Designing a minibinder against FliW

The target was the flagellar assembly factor FliW from a candidate division Zixibacteria bacterium, possibly a single domain of the full protein.

Target sequence: MKIATFRFGELEIPEENVIEFPKGLIGFEQFKQFVLLERRDSEPFRWLQSLEDPDLAFVVVNPVIFFKYYKIEVHYKELEDIQVSTLDRTQIFTVITIPDDISRMSANLLGPLVINLDNNCGKQIVLSNSTYTTRHYLLDELNKGARELAGKHSLAVQI

Starting binder: PPRFLTMEELQELLENADDPEAFRELMRHLRQSMRSLRRIARDGPPDGDVVVATNPNFIYLPRQ

Here is the predicted structure of the unmutated complex.
């Protein structure tokens, strides 16, 4: 099928690659059909492009790439409407906010997207009893990892 | 100038992130991808094709 996109022009999308979000995303509930797009110059990020609004796309990423201890605690009942029975067959994404200042680029770890790989149906969930927020800075997390690694090597050498 | 890594190369760096050299290379790549992403979002894509992600990549987790 052919779709128009503001950012990428006209694209040919195989129907089997359409991802359904029956309830949409928070704040965008009317948009239910998306496709994941990738570019070589921005791995590992993806564009969740609406098939219904050419101007609507979300930037998403697998959160464990930046937040290696990220985990989801969710009751299976919240995932029944997209027919998830185990997390083994899911893909997790978080939505990225891209401001002018790259140091302020952030991930919404409170509201991840869960996609059932067996049927390409997804939903946005809101984590209960979580210390995560809607704004976790990507560069801050990378810098924390660098400081932790440098601290380990410094201590090991001081013997 | 640094090149963009493939998902396969990123997987290798993630699996070896306890090594300082691998972690530094991972950080360099992720920062470069963030800059590219902001440029695309603001100014539109440069040369190069966008492609449909035909299979959500496997979750690339470091081995425990």
């Amino acid at each position: 099928m052919k779709i128009a996109t503001f950012r990428f022009g006209e694209l040919e999308i195989p129907e089997e690659n359409v991802i359904e979000f029956p309830k949409g995303l928070i704040g965008f509930e009317q948009f239910k059909q998306f496709v994941l797009l990738e570019r070589r110059d921005s791995e590992p990020f993806r564009w969740l492009q609406s098939l219904e609004d050419p101007d609507l796309a979300f930037v998403v990423v697998n959160p464990v790439i930046f937040f290696k201890y990220y985990k989801i605690e969710v009751h299976y009942k919240e995932l029944e409407d997209i027919q998830v029975s185990t997390l083994d067959r899911t893909q997790i994404f978080t939505v990225i906010t891209i401001p002018d200042d790259i140091s302020r680029m952030s991930a919404n770890l409170l509201g991840p997207l869960v996609i059932n790989l067996d049927n390409n149906c997804g939903k946005q969930i809101v984590l209960s009893n979580s210390t995560y927020t809607t704004r976790h800075y990507l560069l801050d997390e990378l810098n924390k990892g660098a400081r932790e690694l440098a601290g380990k090597h410094s201590l090991a050498v001081q013997i | 100038p640094p090149r963009f890594l493939t998902m396969e190369e990123l997987q290798e760096l993630l699996e070896n992130a306890d090594d300082p050299e691998a972690f530094r290379e991972l950080m360099r790549h992720l920062r470069q991808s963030m800059r590219s992403l902001r440029r695309i979002a603001r100014d539109g894509p440069p040369d190069g094709d966008v492609v449909v992600a035909t299979n959500p990549n496997f979750i690339y987790l470091p081995r425990q």

The site spanned strands, loops and helices of FliW. The 64-residue binder laid two helices against it, the second facing target F45, W47, F66 and L142, while an extended tail ran alongside target L36 to E38. All structures and binding outcomes here were computational predictions, and none was measured. Each design was made from, and compared with, the best one so far, called the working design.

1. The edits were V51R and F58K. Binder V51 had rested against target E38 and shared a backbone hydrogen bond with it, while F58 had no regular partner. The design scored above the start and became the working design. R51 kept the backbone bond and added a salt bridge to E38, and the K58 backbone bonded to target Q91. Either new interaction could have helped.

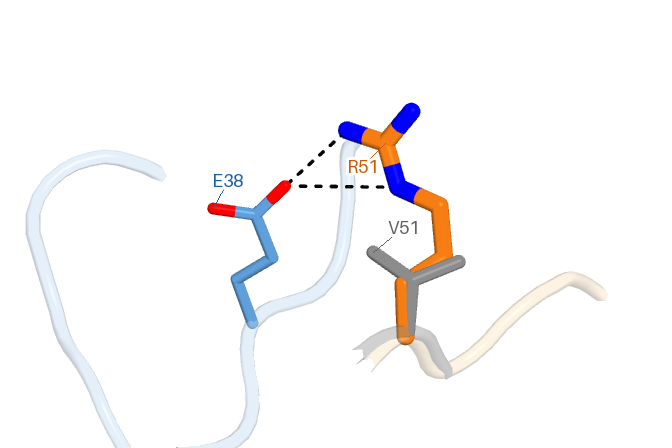
V51R beside target E38, with the old side chain gray, the new one orange and target residues blue. Dashes in these pictures mark polar contacts in a single prediction; the discussion ignores those that don't recur across predictions.

2. Next came L10I and Y60R. In the binder's first helix, L10 had packed against target P44; Y60, in the tail, had no lasting contact. This pair scored above the working design and was carried forward. I10 reached target E43 as well as P44, R60 stayed free, and binder N57 gained hydrogen bonds to target P44 and N62. A better-seated tail may have mattered, though neither edit was isolated.

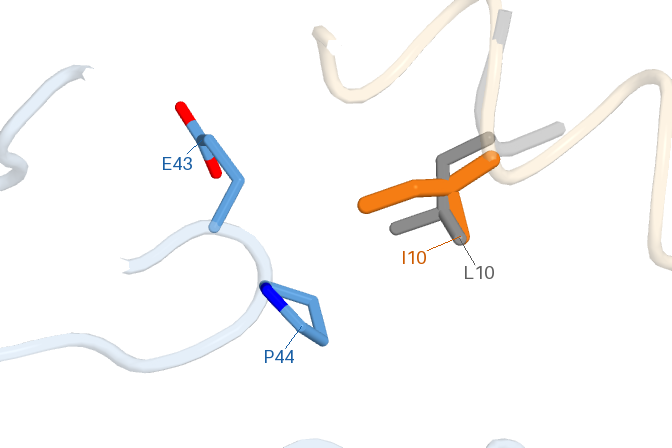
L10I with target E43 and P44.

3. R3V was paired with K58E. Binder R3 had sat near the like-charged target R40, and K58 by now hydrogen-bonded to target D88, T90 and Q91. The result scored below the working design and was dropped. Neither new residue held a contact, and binder N57 lost its hydrogen bonds. Glutamate cannot donate to backbone carbonyls as lysine does, so a loosened tail probably outweighed any relief of repulsion.

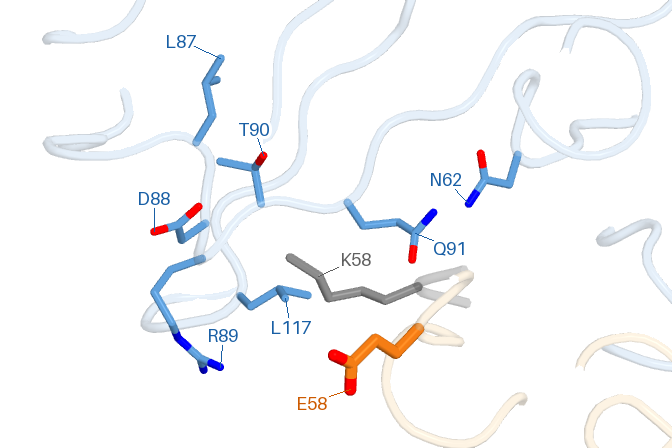
K58E near target D88, T90 and Q91.

4. This design carried R38A and L61F. Binder R38, in the second helix, had leaned on target I98 and I102 and bonded to the D100 backbone; L61 had grazed target K68. It scored about level with the working design, which stayed. A38 only brushed the target, while F61 settled against target V64. Either the arginine contributed little or the new packing offset its loss.

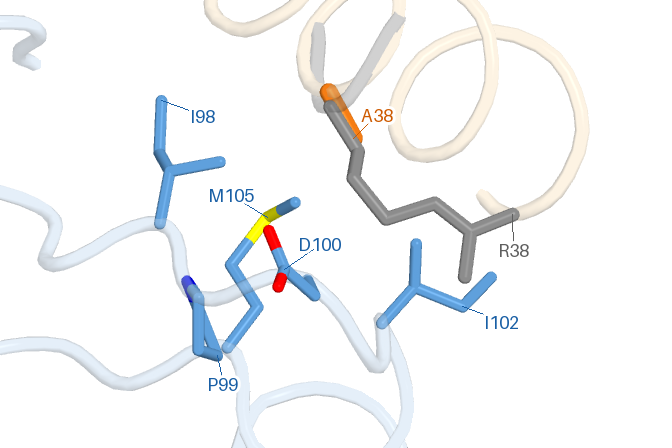
R38A facing target I98, D100 and I102.

5. L30K and P56S were made together. Binder L30 had nestled among target P44, I65, F66 and L142, whereas P56 had scarcely reached target Q91. The design scored far below the working design and was discarded. No reliable binding arrangement was predicted. Burying a lysine charge among nonpolar side chains was the likeliest cause, although removing proline may also have relaxed the tail.

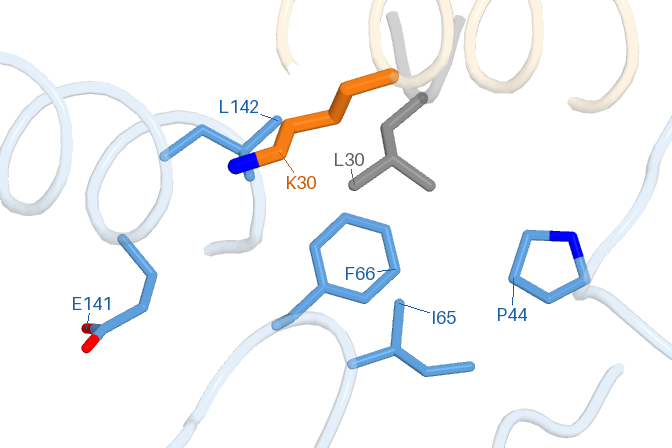
L30K laid onto the earlier design's pose, among target P44, I65, F66 and L142.

6. The edits D47P and N55L both fell in the tail. Binder D47 had skimmed target R39, and N55 had no consistent partner. Together they scored above the working design and replaced it. P47 still only skimmed R39, but L55 packed against target L36, Q91, F93 and L117. Covering this largely hydrophobic patch plausibly drove the gain, though proline may have helped by stiffening the loop.

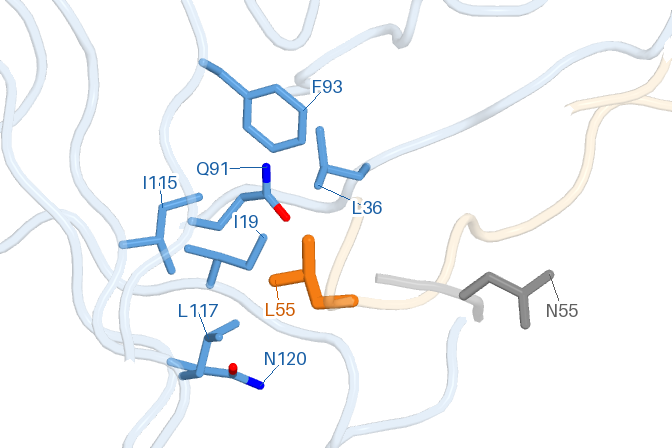
N55L near target L36, Q91, F93 and L117, with the old binder laid onto the new pose.

7. T6W was combined with R38H. Binder T6 had lightly touched target R40, and R38 had met target I98 and D100. This design scored far below the working design and was set aside. W6 lay against R40, and H38 kept the arginine's partners while adding target P99 and I102. Binder L5 lost a backbone bond to R40, but the contacts did not explain so large a drop.

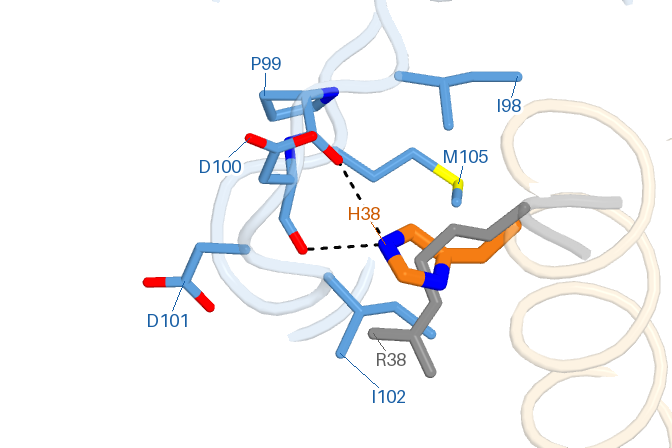
R38H with target I98, P99, D100 and I102.

8. Here the edits were I10L and R51K. Binder I10 had contacted target E43 and P44, and R51 had packed and backbone-bonded with target E38. The score was essentially unchanged, so the working design stood. L10 touched the same two residues, and K51 retained the backbone bond. Both conservative swaps seemed tolerable, which cast doubt on isoleucine as the source of the gain in design 2.

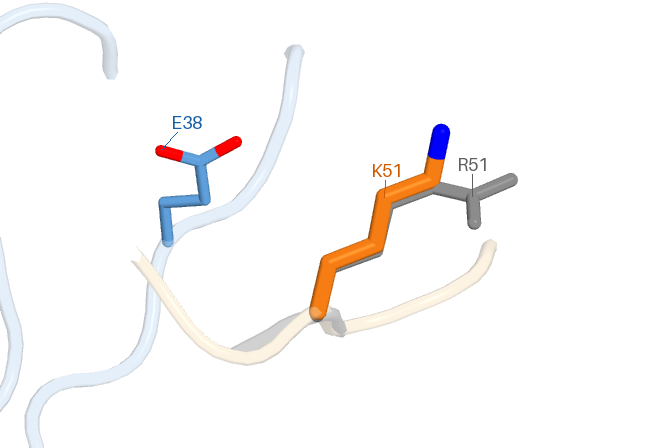
R51K beside target E38.

9. T6D came with A41V. Binder T6 had been in faint contact with target R40, and A41, in the second helix, with target R7, W47 and I98. The pair scored on a par with the working design and was not kept. V41 packed against W47 and I98, while D6 only grazed target R40 and E43. There seemed to be room for valine, but no evident reward.

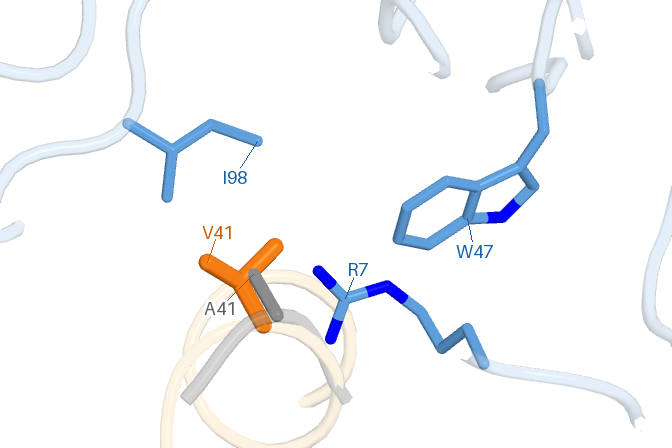
A41V near target R7, W47 and I98.

10. M34E and S36A both altered the second helix. Binder M34 had been surrounded by target F45, F66, I102, M105, L138 and L139, and S36 had bonded to the target D41 backbone. The design scored far below the working design and was abandoned. E34 retained only M105, and A36 touched D41 without the hydrogen bond. A carboxylate probably could not replace methionine in this oily pocket, though the lost serine bond may have added to the cost.

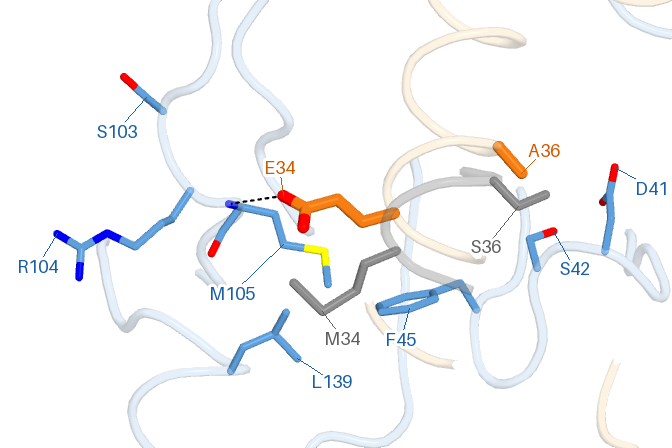
M34E and S36A with target D41, F45, M105 and L139.

11. L14R and V52F followed. Binder L14, in the first helix, had rested on target I65, and tail residue V52 on target N17 and V35. They scored below the working design and were not retained. R14 still touched I65 and bonded to its backbone, and F52 additionally reached target I13, P14 and L37. However, binder V50 lost target L11, and L55 lost target L36, suggesting that the bulky ring displaced the tail.

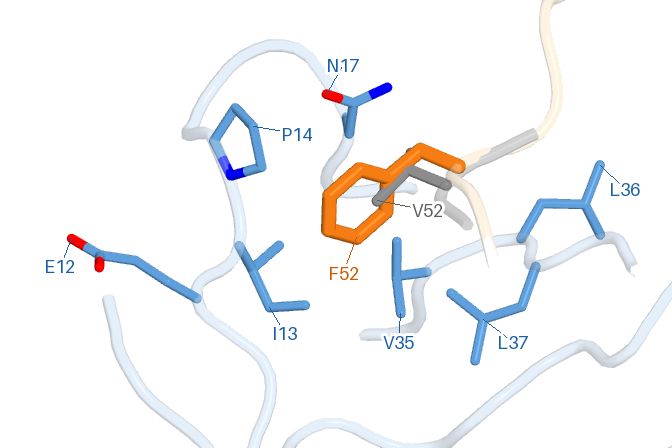
V52F among target I13, P14, N17, V35 and L37.

12. R38A was tried again, now with R51N. Binder R38 had engaged target I98 and D100, and R51 had lain along target E38. The design scored about the same as the working design, which remained in place. A38 made only glancing contacts, and N51 preserved the backbone bond to E38. Neither arginine appeared essential; at position 51, backbone pairing probably counted for more than charge.

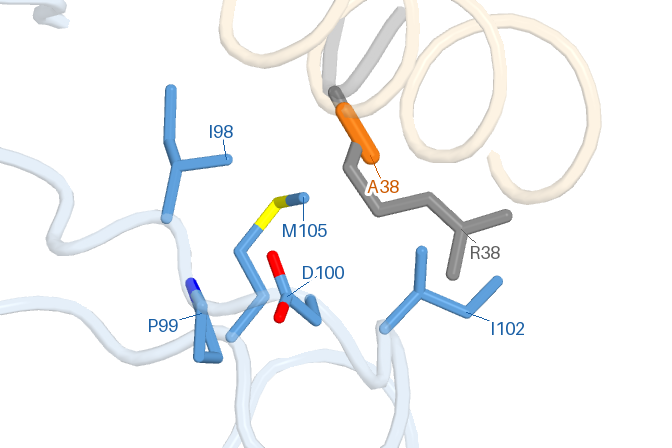
R38A with target I98, D100 and I102.

13. H29R and I59R introduced two arginines. Binder H29, in the second helix, had bonded to the target E43 backbone, and tail residue I59 had packed against target N62, V64 and I65. The outcome scored far below the working design, and both edits were dropped. Neither arginine found a stable partner, and binder N57 lost its bonds to target N62 and Q91. Losing a hydrophobic tail anchor was a plausible cause, but could not be separated from losing the histidine bond.

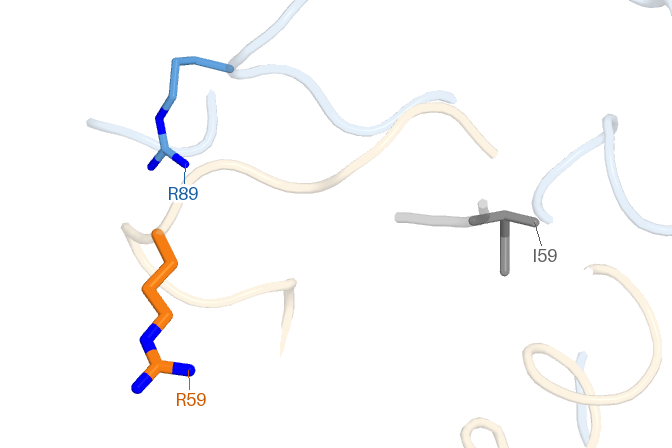
I59R near target R89, with the old binder laid onto the new pose.

14. The edits were R42S, in the second helix, and Q64F, at the binder's C-terminus. Neither original residue had a persistent target contact. The score hardly moved, and the working design was retained. The replacements also stayed clear of FliW, which probably explained why such different chemistry mattered so little.

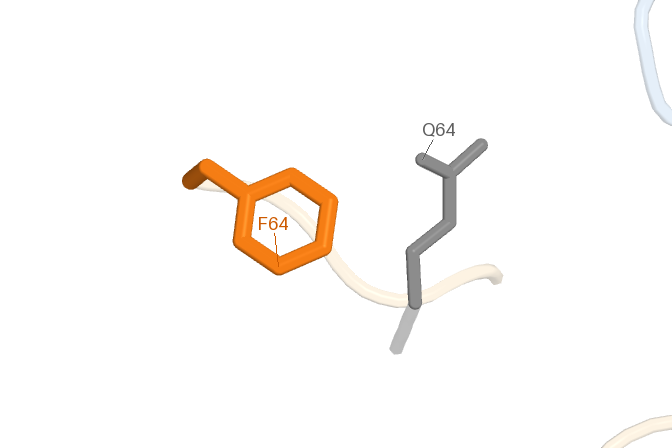
Q64F, with the old binder laid onto the new pose and no target residue close enough to draw.

15. I40T was paired with N57Q. Binder I40 had packed against target W47, while N57 had touched target F93 and backbone-bonded to target N62 and Q91. This design scored roughly even with the working design and was not adopted. T40 kept W47 and added target F8; Q57 kept Q91 and bonded to the target P44 backbone, but gave up N62 and F93. Gains and losses apparently balanced.

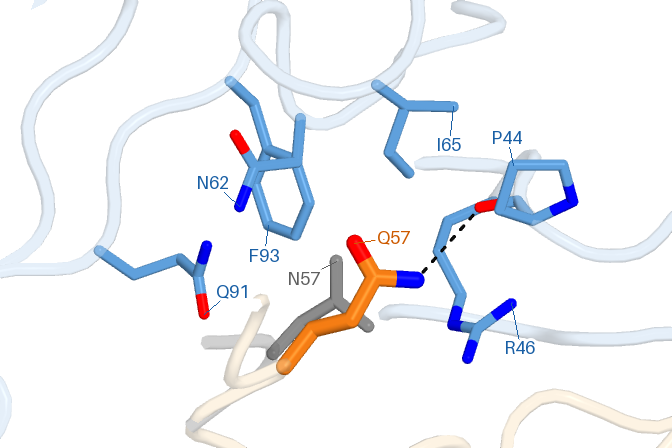
N57Q near target P44, N62, Q91 and F93.

16. I10V and L37K changed one residue in each helix. Binder I10 had rested against target E43 and P44, and L37 had sat among target F45, W47, V59 and I98. The design scored far below the working design and was discarded. The prediction yielded no dependable placement of the binder. A charge forced into that hydrophobic pocket seemed a likelier cause than the modest shortening to valine.

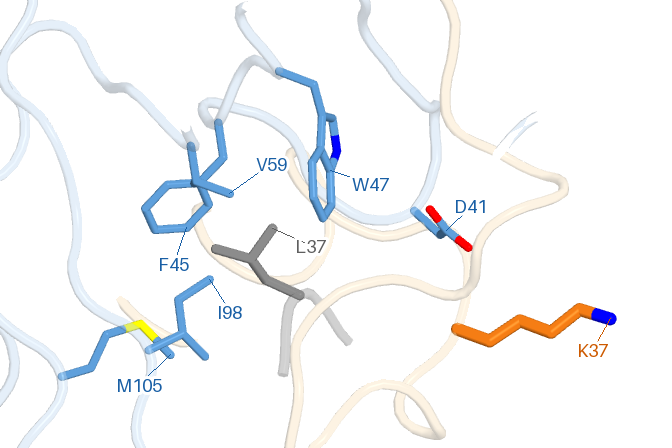
L37K laid onto the earlier design's pose, among target F45, W47, V59 and I98.

17. F4P was made with R31I. Near the binder's N-terminus, F4 had touched target D41 and backbone-bonded to target R40; R31, in the second helix, had packed on target L139 and bonded to N143. The pair scored close to the working design, which was kept. P4 preserved both contacts, and I31 held L139 without the N143 bond, suggesting that this bond was dispensable.

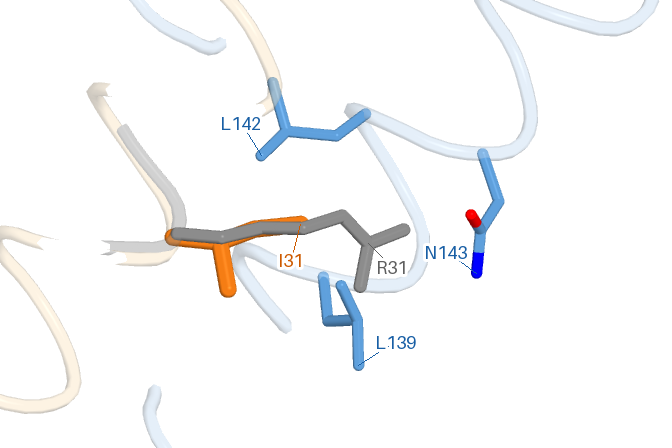
R31I with target L139, L142 and N143.

The best overall was design 6, which carried L10I, D47P, V51R, N55L, F58K and Y60R. It scored far above the start, with a confidently predicted interface.

Final binder: PPRFLTMEEIQELLENADDPEAFRELMRHLRQSMRSLRRIARDGPPPGDVRVATLPNKIRLPRQ

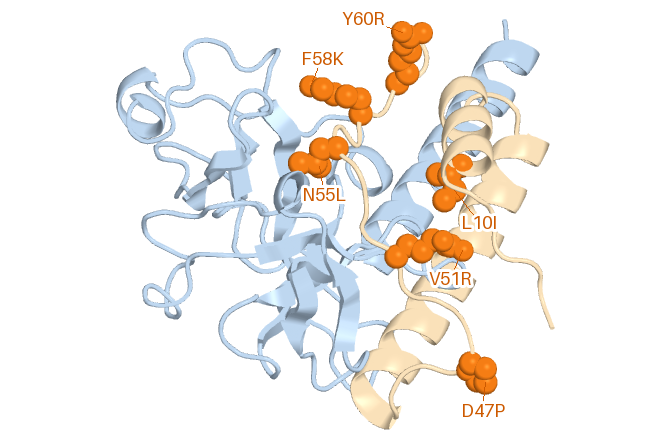
The final complex, with the target pale blue, the binder pale orange and side chains that differ from the start as orange spheres.

The predictions favored a hydrophobic face on the binder's second helix: L30 against target I65, F66 and L142, M34 against target F45, M105 and L138, and L37 against target W47, V59 and I98. Every design that put a charge at one of these positions fell sharply, although each also carried a second edit.

In the tail, they favored backbone pairing of binder positions 51 and 53 with target E38 and L36, a compact side chain at 52, and aliphatic residues at 55, against target F93 and L117, and at 59, against target V64 and I65. Lysine at 58 appeared to suit the backbone of target D88 and T90, and histidine at 29 that of target E43. Binder positions 4, 31, 42, 51 and 64 tolerated substitution. The changes to avoid were buried charges, an acid at 58, and the pairs T6W with R38H and L14R with V52F, whose new residues made more contacts yet gave weaker predicted binding.